# Binding around a helical phenylalanine of riboflavin kinase

A phenylalanine on a helix of a Bacillaceae riboflavin kinase marked this binding site, its ring surrounded by side chains from a 76-residue minibinder. All structures and binding effects here were computed, not measured, and may be mistaken.

Target sequence: MTNEQDIQLLHNEQVIRGEVVHGMKAGRKLGFPTANLDQSPGELENGVYGVYVRVNDQIHEGVMNIGVKPTFGSEFKRMIEVHLLEYTGDLYGKVIDCEFVFKIRDERRFPSFEFLTRQIKEDVQYANEAFHYISVQKGSEHQAQRVS

Starting binder: MGIMTAEAVEELREKLKEKGVNTDLSESEMNIIYYAIYDIYDELGLSEEEAEEAIAELLKGKSVEEIRELIRKYME

The predicted pose of the binder on its target:
């Protein structure tokens, strides 16, 4: 990720707030536990997003998935899952605010465990690089006004 | 995390059926079994085949109703 044209930045400072409830254990071995939000996605578009997450008055970088998940019986439900990139605390029961920053990709179905695992790693890598680029861009804007 | 393709779910259904599992289950229920297999694969570092075999042994010989009860317990 080498320039801002590769990052699909989102406008409108959109924020979604919810309480963290129990989620499925999948993905824990990858070192990125996920938190389910007790909040309906509503009209938000399904997809994977980079988000800023406020937890206890601190801001963290995260990855949010809005998509369908299986439920008991024959139905699927749209749900919101959030993973914090550098956070090691327990989020269960906390209320968090998630601000949308950029879109990583559309929702996709997976043909195998290997594709699923690879996609999760790619999403995290993309998010880390995108957040780094955004951080550098903010610093460069200040320095560019002084140097250029 | 997303859901599996219909093809992947049906491939799992056939594999479990060959191992003696009653697979008269919805696509949603099959996806939950798929997630349970993924948990074992991911948590224990098993191959996909080994994880599938472990779940198949758990489900083998059970009625659809018994399998649905296990799914419910897995989901909490």
């Amino acid at each position: 990720m080498t320039n801002e044209q590769d990052i699909q930045l989102l406008h409108n400072e959109q924020v979604i707030r919810g309480e963290v409830v129990h989620g499925m254990k999948a993905g824990r071995k990858l070192g990125f536990p996920t938190a389910n939000l007790d909040q309906s996605p509503g009209e938000l578009e399904n997809g994977v997003y980079g988000v800023y997450v406020r937890v206890n008055d601190q801001i963290h970088e995260g990855v949010m998935n809005i998509g369908v998940k299986p439920t008991f019986g024959s139905e699927f439900k749209r749900m919101i899952e959030v993973h914090l990139l550098e956070y090691t605390g327990d989020l269960y029961g906390k209320v968090i605010d998630c601000e949308f920053v950029f879109k990583i990709r559309d929702e996709r179905r997976f043909p195998s465990f290997e594709f699923l695992t690879r996609q999760i790693k790619e999403d995290v890598q993309y998010a880390n690089e995108a957040f780094h680029y955004i951080s550098v861009q903010k610093g460069s804007e200040h320095q560019a006004q002084r140097v250029s | 995390m997303g859901i599996m393709t219909a093809e992947a779910v049906e491939e799992l259904r056939e594999k479990l059926k060959e191992k003696g599992v009653n697979t008269d289950l919805s696509e949603s229920e099959m996806n939950i079994i798929y997630y349970a297999i993924y948990d074992i694969y991911d948590e224990l570092g098993l191959s996909e085949e080994e994880a599938e075999e472990a779940i198949a042994e758990l489900l083998k010989g059970k009625s659809v109703e018994e399998i649905r009860e296990l799914i419910r317990k897995y989901m909490e």

That phenylalanine was target F113, and around it lay binder Y34, I37, Y38 and Y41 from helix 2 and E48 from helix 3. The binder's N-terminal loop paired with the backbone of target F110, while the start of helix 2 lay against the target stretch from P70 to F76. Each mutant was made from the best design so far, called the parent.

## The N-terminal loop and neighbouring helices

The mutant carrying I3->Q, I37->M and Y41->I scored far below the parent. Binder I3 had rested on target V68, F76 and R109, and the other two side chains on target F113. The mutant could not be placed reliably on the target, so its contacts were unknown and no single mutation could be blamed.

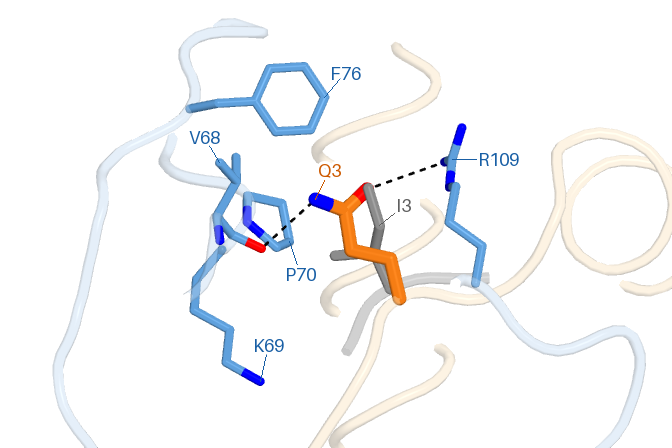
Binder I3->Q near target V68, F76 and R109, with the old side chain gray, the new one orange and target residues blue. Each close-up shows one of several predicted models, with close polar atoms joined by dashes; the text counts only contacts that most of the models share.

Predicted binding improved with M4->F, N31->Q and E48->Q, and all three were carried forward. In the binder loop, M4 had touched only target F110, whereas the new ring also reached S112, F113 and L116. Binder Q31 added target F76 to its contact with P70, and binder Q48 stayed on target F113. Broader packing plausibly helped, although the contributions could not be separated.

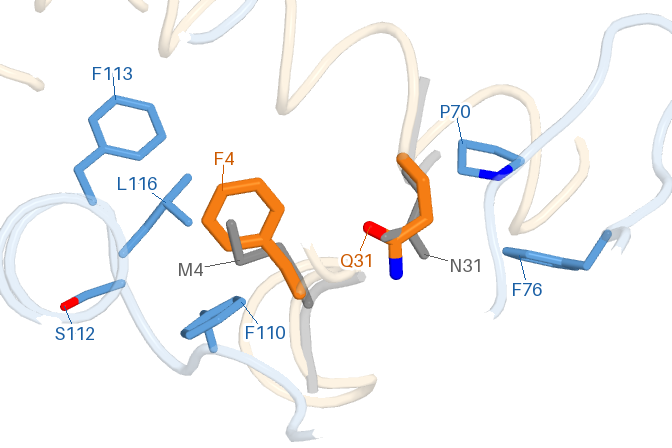
Binder M4->F and N31->Q with target P70, F76, F110, F113 and L116.

M1->F left predicted binding essentially unchanged and was not kept. The binder's first residue gave up a backbone hydrogen bond to target E81 and contact with I120, settling instead against target F32, V63, N65 and H83. The new packing may have roughly repaid what was lost.

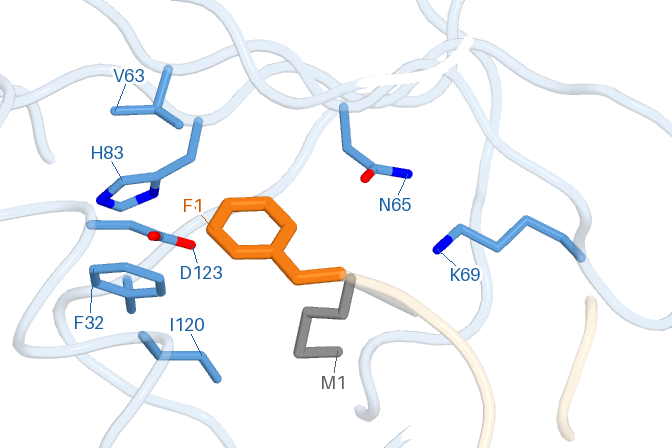
Binder M1->F among target F32, V63, N65, H83 and I120.

With G2->A, predicted affinity increased, and this mutant became the parent. The loop glycine had only grazed target K69, R108 and F110, while alanine sat against target F110 and L116. Binder I3 also gained contact with target V68 and P70. The methyl group probably filled a small hydrophobic space and may have steadied the loop, since alanine permits fewer backbone conformations.

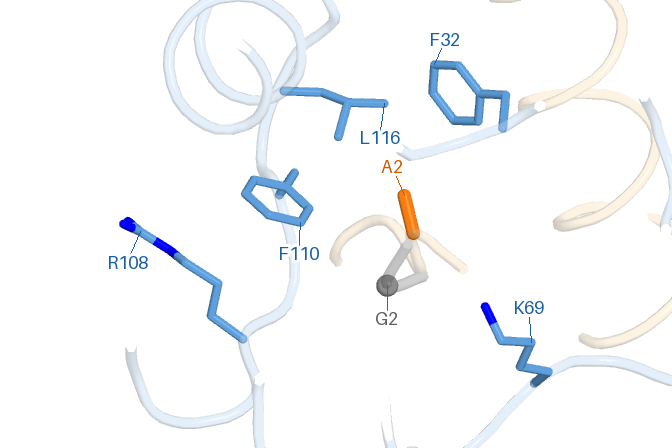
Binder G2->A beside target K69, R108, F110 and L116.

Together, I3->E, Y41->F and Q48->D were predicted to impair binding severely. Binder E3 formed a salt bridge with target R109 but left V68 and P70, nonpolar residues better suited to isoleucine. Binder F41 still met target F113, which the shorter D48 scarcely reached. The new charge pair apparently could not offset the other changes.

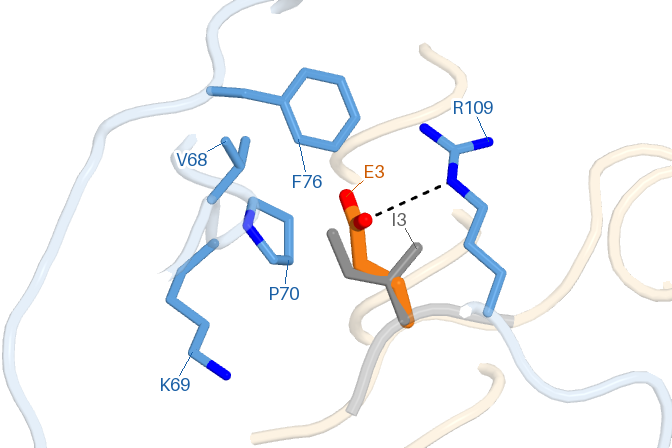
Binder I3->E with target V68, P70, F76 and R109.

## Along binder helix 2

The combination E29->H, I37->A and Y38->F scored above the parent and replaced it. Binder E29 had lacked a stable partner, whereas histidine leaned on target F72 and hydrogen-bonded to its backbone and to S74. Binder A37 still touched target F113. Without its hydroxyl, binder residue 38 lost its hydrogen bond to target T117 but kept F113 and L116 and added R28. Binder Q48 also gained a hydrogen bond to the target F113 backbone. Either the histidine or the repacking could have supplied the gain.

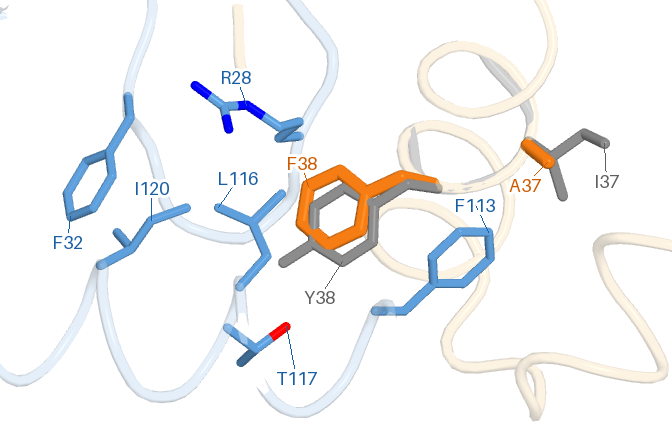
Binder Y38->F and I37->A near target R28, F113, L116 and T117.

Predicted binding was greatly reduced by E27->D, A37->V and A51->I. Binder D27 and V37 kept their respective target partners, F76 and F113, while position 51 on helix 3 lost its faint contact with F113. Nearby, binder Y41 came off target F113 and binder F38 off target L116, suggesting that added bulk disturbed the aromatic cluster.

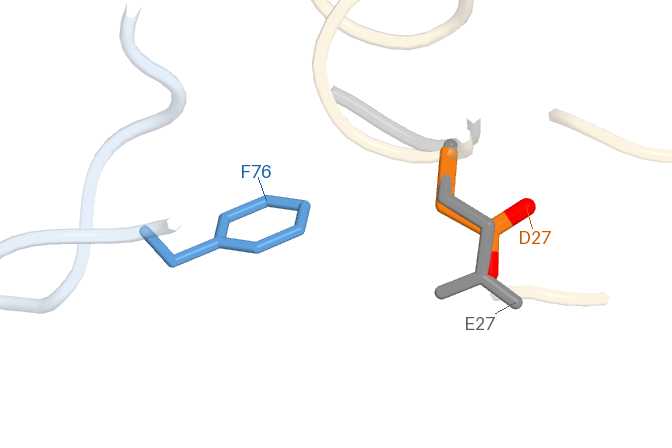
Binder E27->D beside target F76.

The mutant with F4->R, D42->G and E43->D scored far below the parent. No dependable bound arrangement emerged. In the parent, binder F4 had covered target F110 and L116, binder D42 had hydrogen-bonded to the backbone of target K29 and L30, and the backbone of binder E43 had bonded to target K29. Putting charge on a hydrophobic patch and deleting the D42 side chain were both plausible costs.

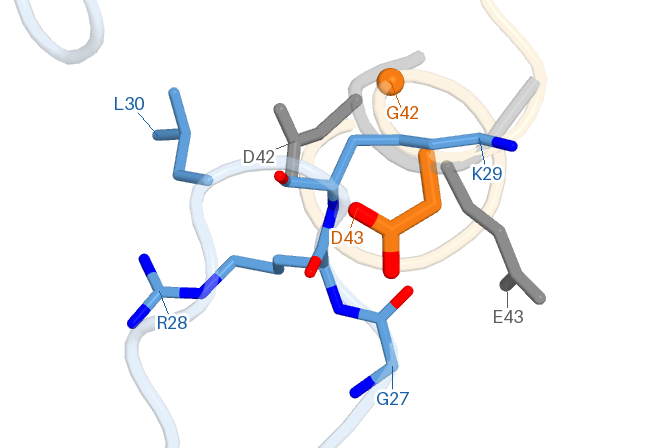
Binder E43->D and D42->G, overlaid on the parent's pose, near target G27, R28, K29 and L30.

Predicted affinity decreased sharply with M1->Y, S28->W and M75->L. Binder W28 spread across target P70, T71, S74, E75 and F76, a wider footprint than serine's. However, binder residue 1 lost target P70 and its backbone hydrogen bond to K69, and residue 75 on binder helix 4 traded target T71 and F72 for M24. Those losses may have outweighed the tryptophan's added surface.

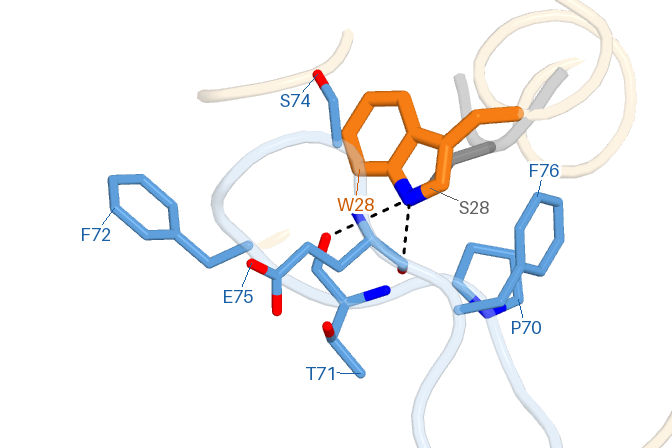
Binder S28->W against target P70, T71, S74, E75 and F76.

Y41->S, E43->M and Q48->F were predicted to impair binding greatly. Neither binder S41 nor F48 held a lasting target contact, and binder M43 no longer hydrogen-bonded to target K29. Binder Y34 and A37 also lost target F113, so the enclosure around that ring seemed to have largely opened.

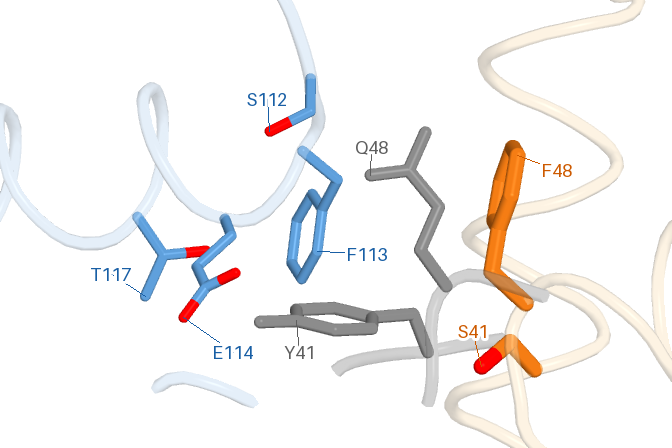
Binder Q48->F and Y41->S near target S112, F113, E114 and T117.

With S28->H, Y34->L and E76->S, predicted binding was reduced. At binder position 28, hydrogen bonding shifted from the backbone of target T71 to that of S74 and E75. Its neighbours suffered, perhaps from crowding: binder S26 lost its bond to target S74, and binder H29 its packing against target F72. Binder L34 retained target F113, while the C-terminal mutation removed only glancing contacts with target H22 and K25.

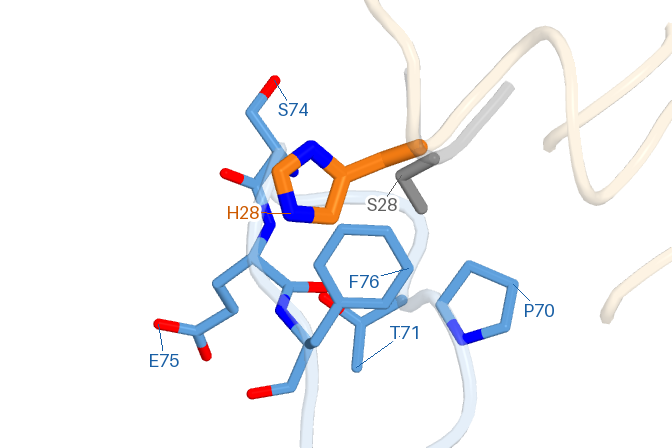
Binder S28->H with target P70, T71, S74, E75 and F76.

## Around target F113

On its own, Y41->I scored far below the parent. Isoleucine still touched target F113, but binder Q48 lost its hydrogen bond to that residue's backbone, and binder M1 left target M24. A short, branched side chain probably could not support the cluster as tyrosine had. This mutation might also have contributed to the first mutant's result.

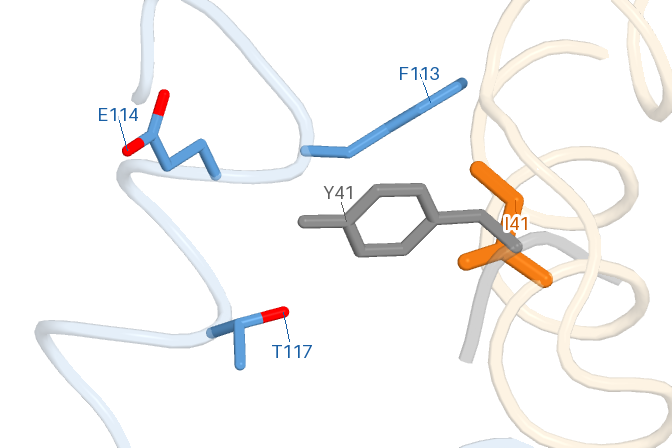
Binder Y41->I beside target F113, E114 and T117.

A large decrease in predicted affinity followed M1->R, F38->R and Q48->T. Binder M1 had lain on target M24 and P70, and binder F38 and Q48 had both held target F113. The modelled complex was too uncertain to assign new contacts, though two added positive charges seemed poorly suited to a site bordered by lysines and arginines.

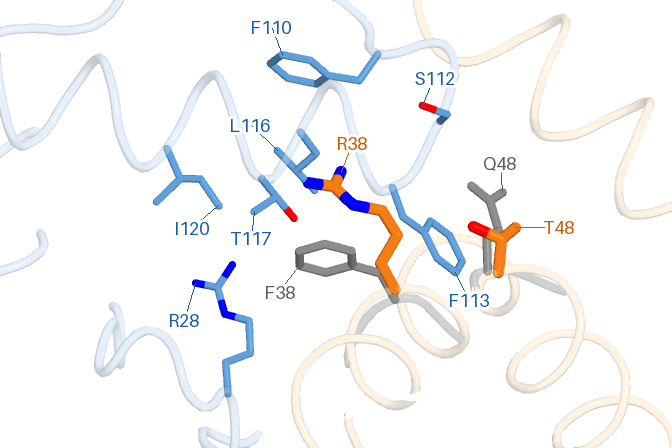
Binder F38->R and Q48->T, overlaid on the parent's pose, near target R28, F113, L116 and T117.

A51->F alone greatly reduced predicted binding. Alanine had only brushed target F113, and the new ring made full contact, but binder A37 and Y41 both lost their hold on it. The phenylalanine appeared to displace existing partners. Together with the earlier mutant containing A51->I, this suggested little spare room at that position.

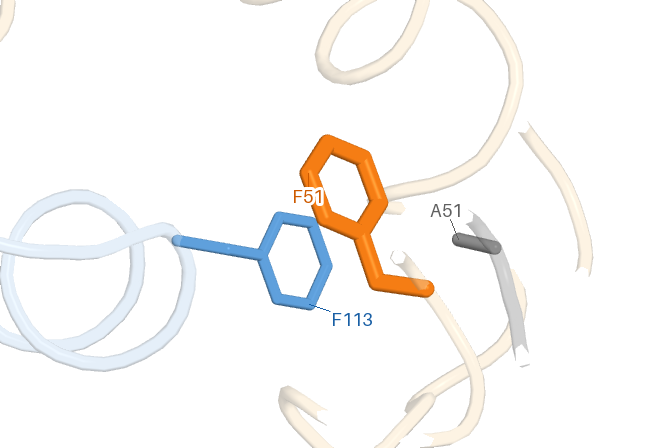
Binder A51->F next to target F113.

The single mutation F38->R scored below the parent. Arginine kept target F113 and L116 and hydrogen-bonded to T117, but lost target R28, while binder D42 stopped packing against target L30. Its aliphatic stem may have partly replaced the ring, with its charge sitting less comfortably near target R28.

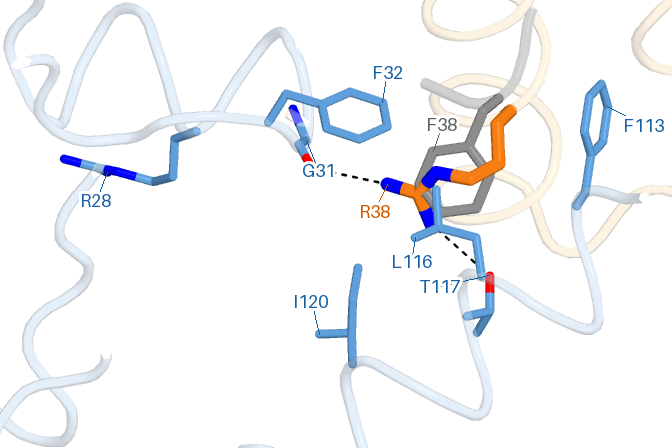
Binder F38->R among target R28, F113, L116 and T117.

Predicted affinity decreased steeply for H29->V, Y41->I and D42->L. Binder V29 still touched target F72 but could not make histidine's hydrogen bonds. Binder L42 likewise lost the bonds to the target K29 and L30 backbone and merely skimmed L30. Binder I41 remained on target F113, but because that mutation was so costly alone, the price of the lost polar contacts stayed unclear.

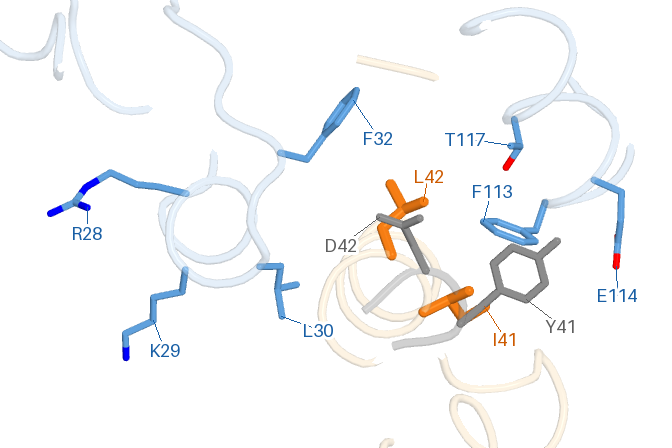
Binder D42->L and Y41->I with target R28, K29, L30 and F113.

The mutant combining F38->A, Q48->R and R72->Q scored far below the parent. Binder A38 touched target F113 but no longer reached R28 or L116. Binder R48 lost both packing and hydrogen bonding to target F113 and only grazed S112. On helix 4, binder Q72 kept target F72, so the losses around F113 were the likelier cause.

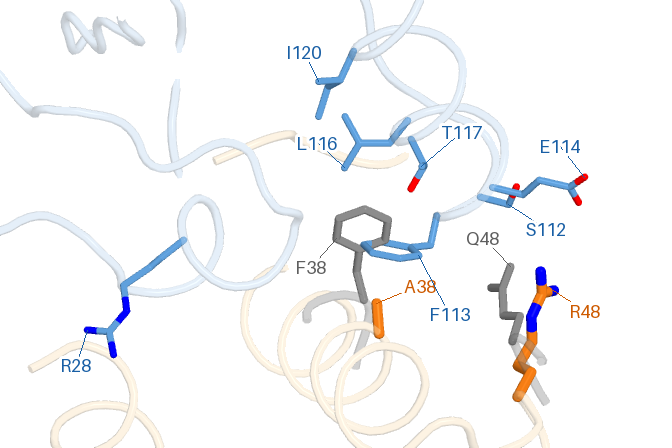
Binder F38->A and Q48->R near target R28, S112, F113 and L116.

## The whole interface

The best design carried G2->A, M4->F, E29->H, N31->Q, I37->A, Y38->F and E48->Q. It scored far above the starting binder, and its interface was predicted with confidence.

Final binder: MAIFTAEAVEELREKLKEKGVNTDLSESHMQIIYYAAFDIYDELGLSQEEAEEAIAELLKGKSVEEIRELIRKYME

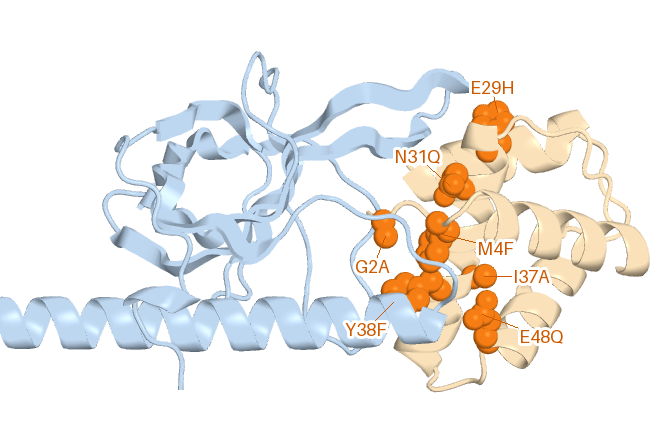
The final complex, with the target pale blue, the binder pale orange and side chains that differ from the start as orange spheres.

The predictions favored a fitted enclosure around target F113: aromatic rings at binder positions 38 and 41, small residues at 37 and 51, and a glutamine at 48 that reached the target backbone. Single mutations supported binder F38, Y41 and A51, whereas A37 and Q48 were judged only in combinations.

In the binder's N-terminal loop, they favored hydrophobic A2, I3 and F4 over target V68, F110 and L116, alongside backbone pairing with F110. Only the alanine's benefit was isolated, and position 1 tolerated phenylalanine. Along helix 2, the favored design offered polar S28, H29 and D42 to the target backbone and laid Q31 on target P70 and F76, again on evidence from combined mutations.

The predictions argued against isoleucine at binder position 41, arginine at 38 and bulk at 51, and more tentatively against polar or charged residues at 3 and 4 and large rings at 28. Added contacts generally did not pay when they displaced the side chains already holding target F113.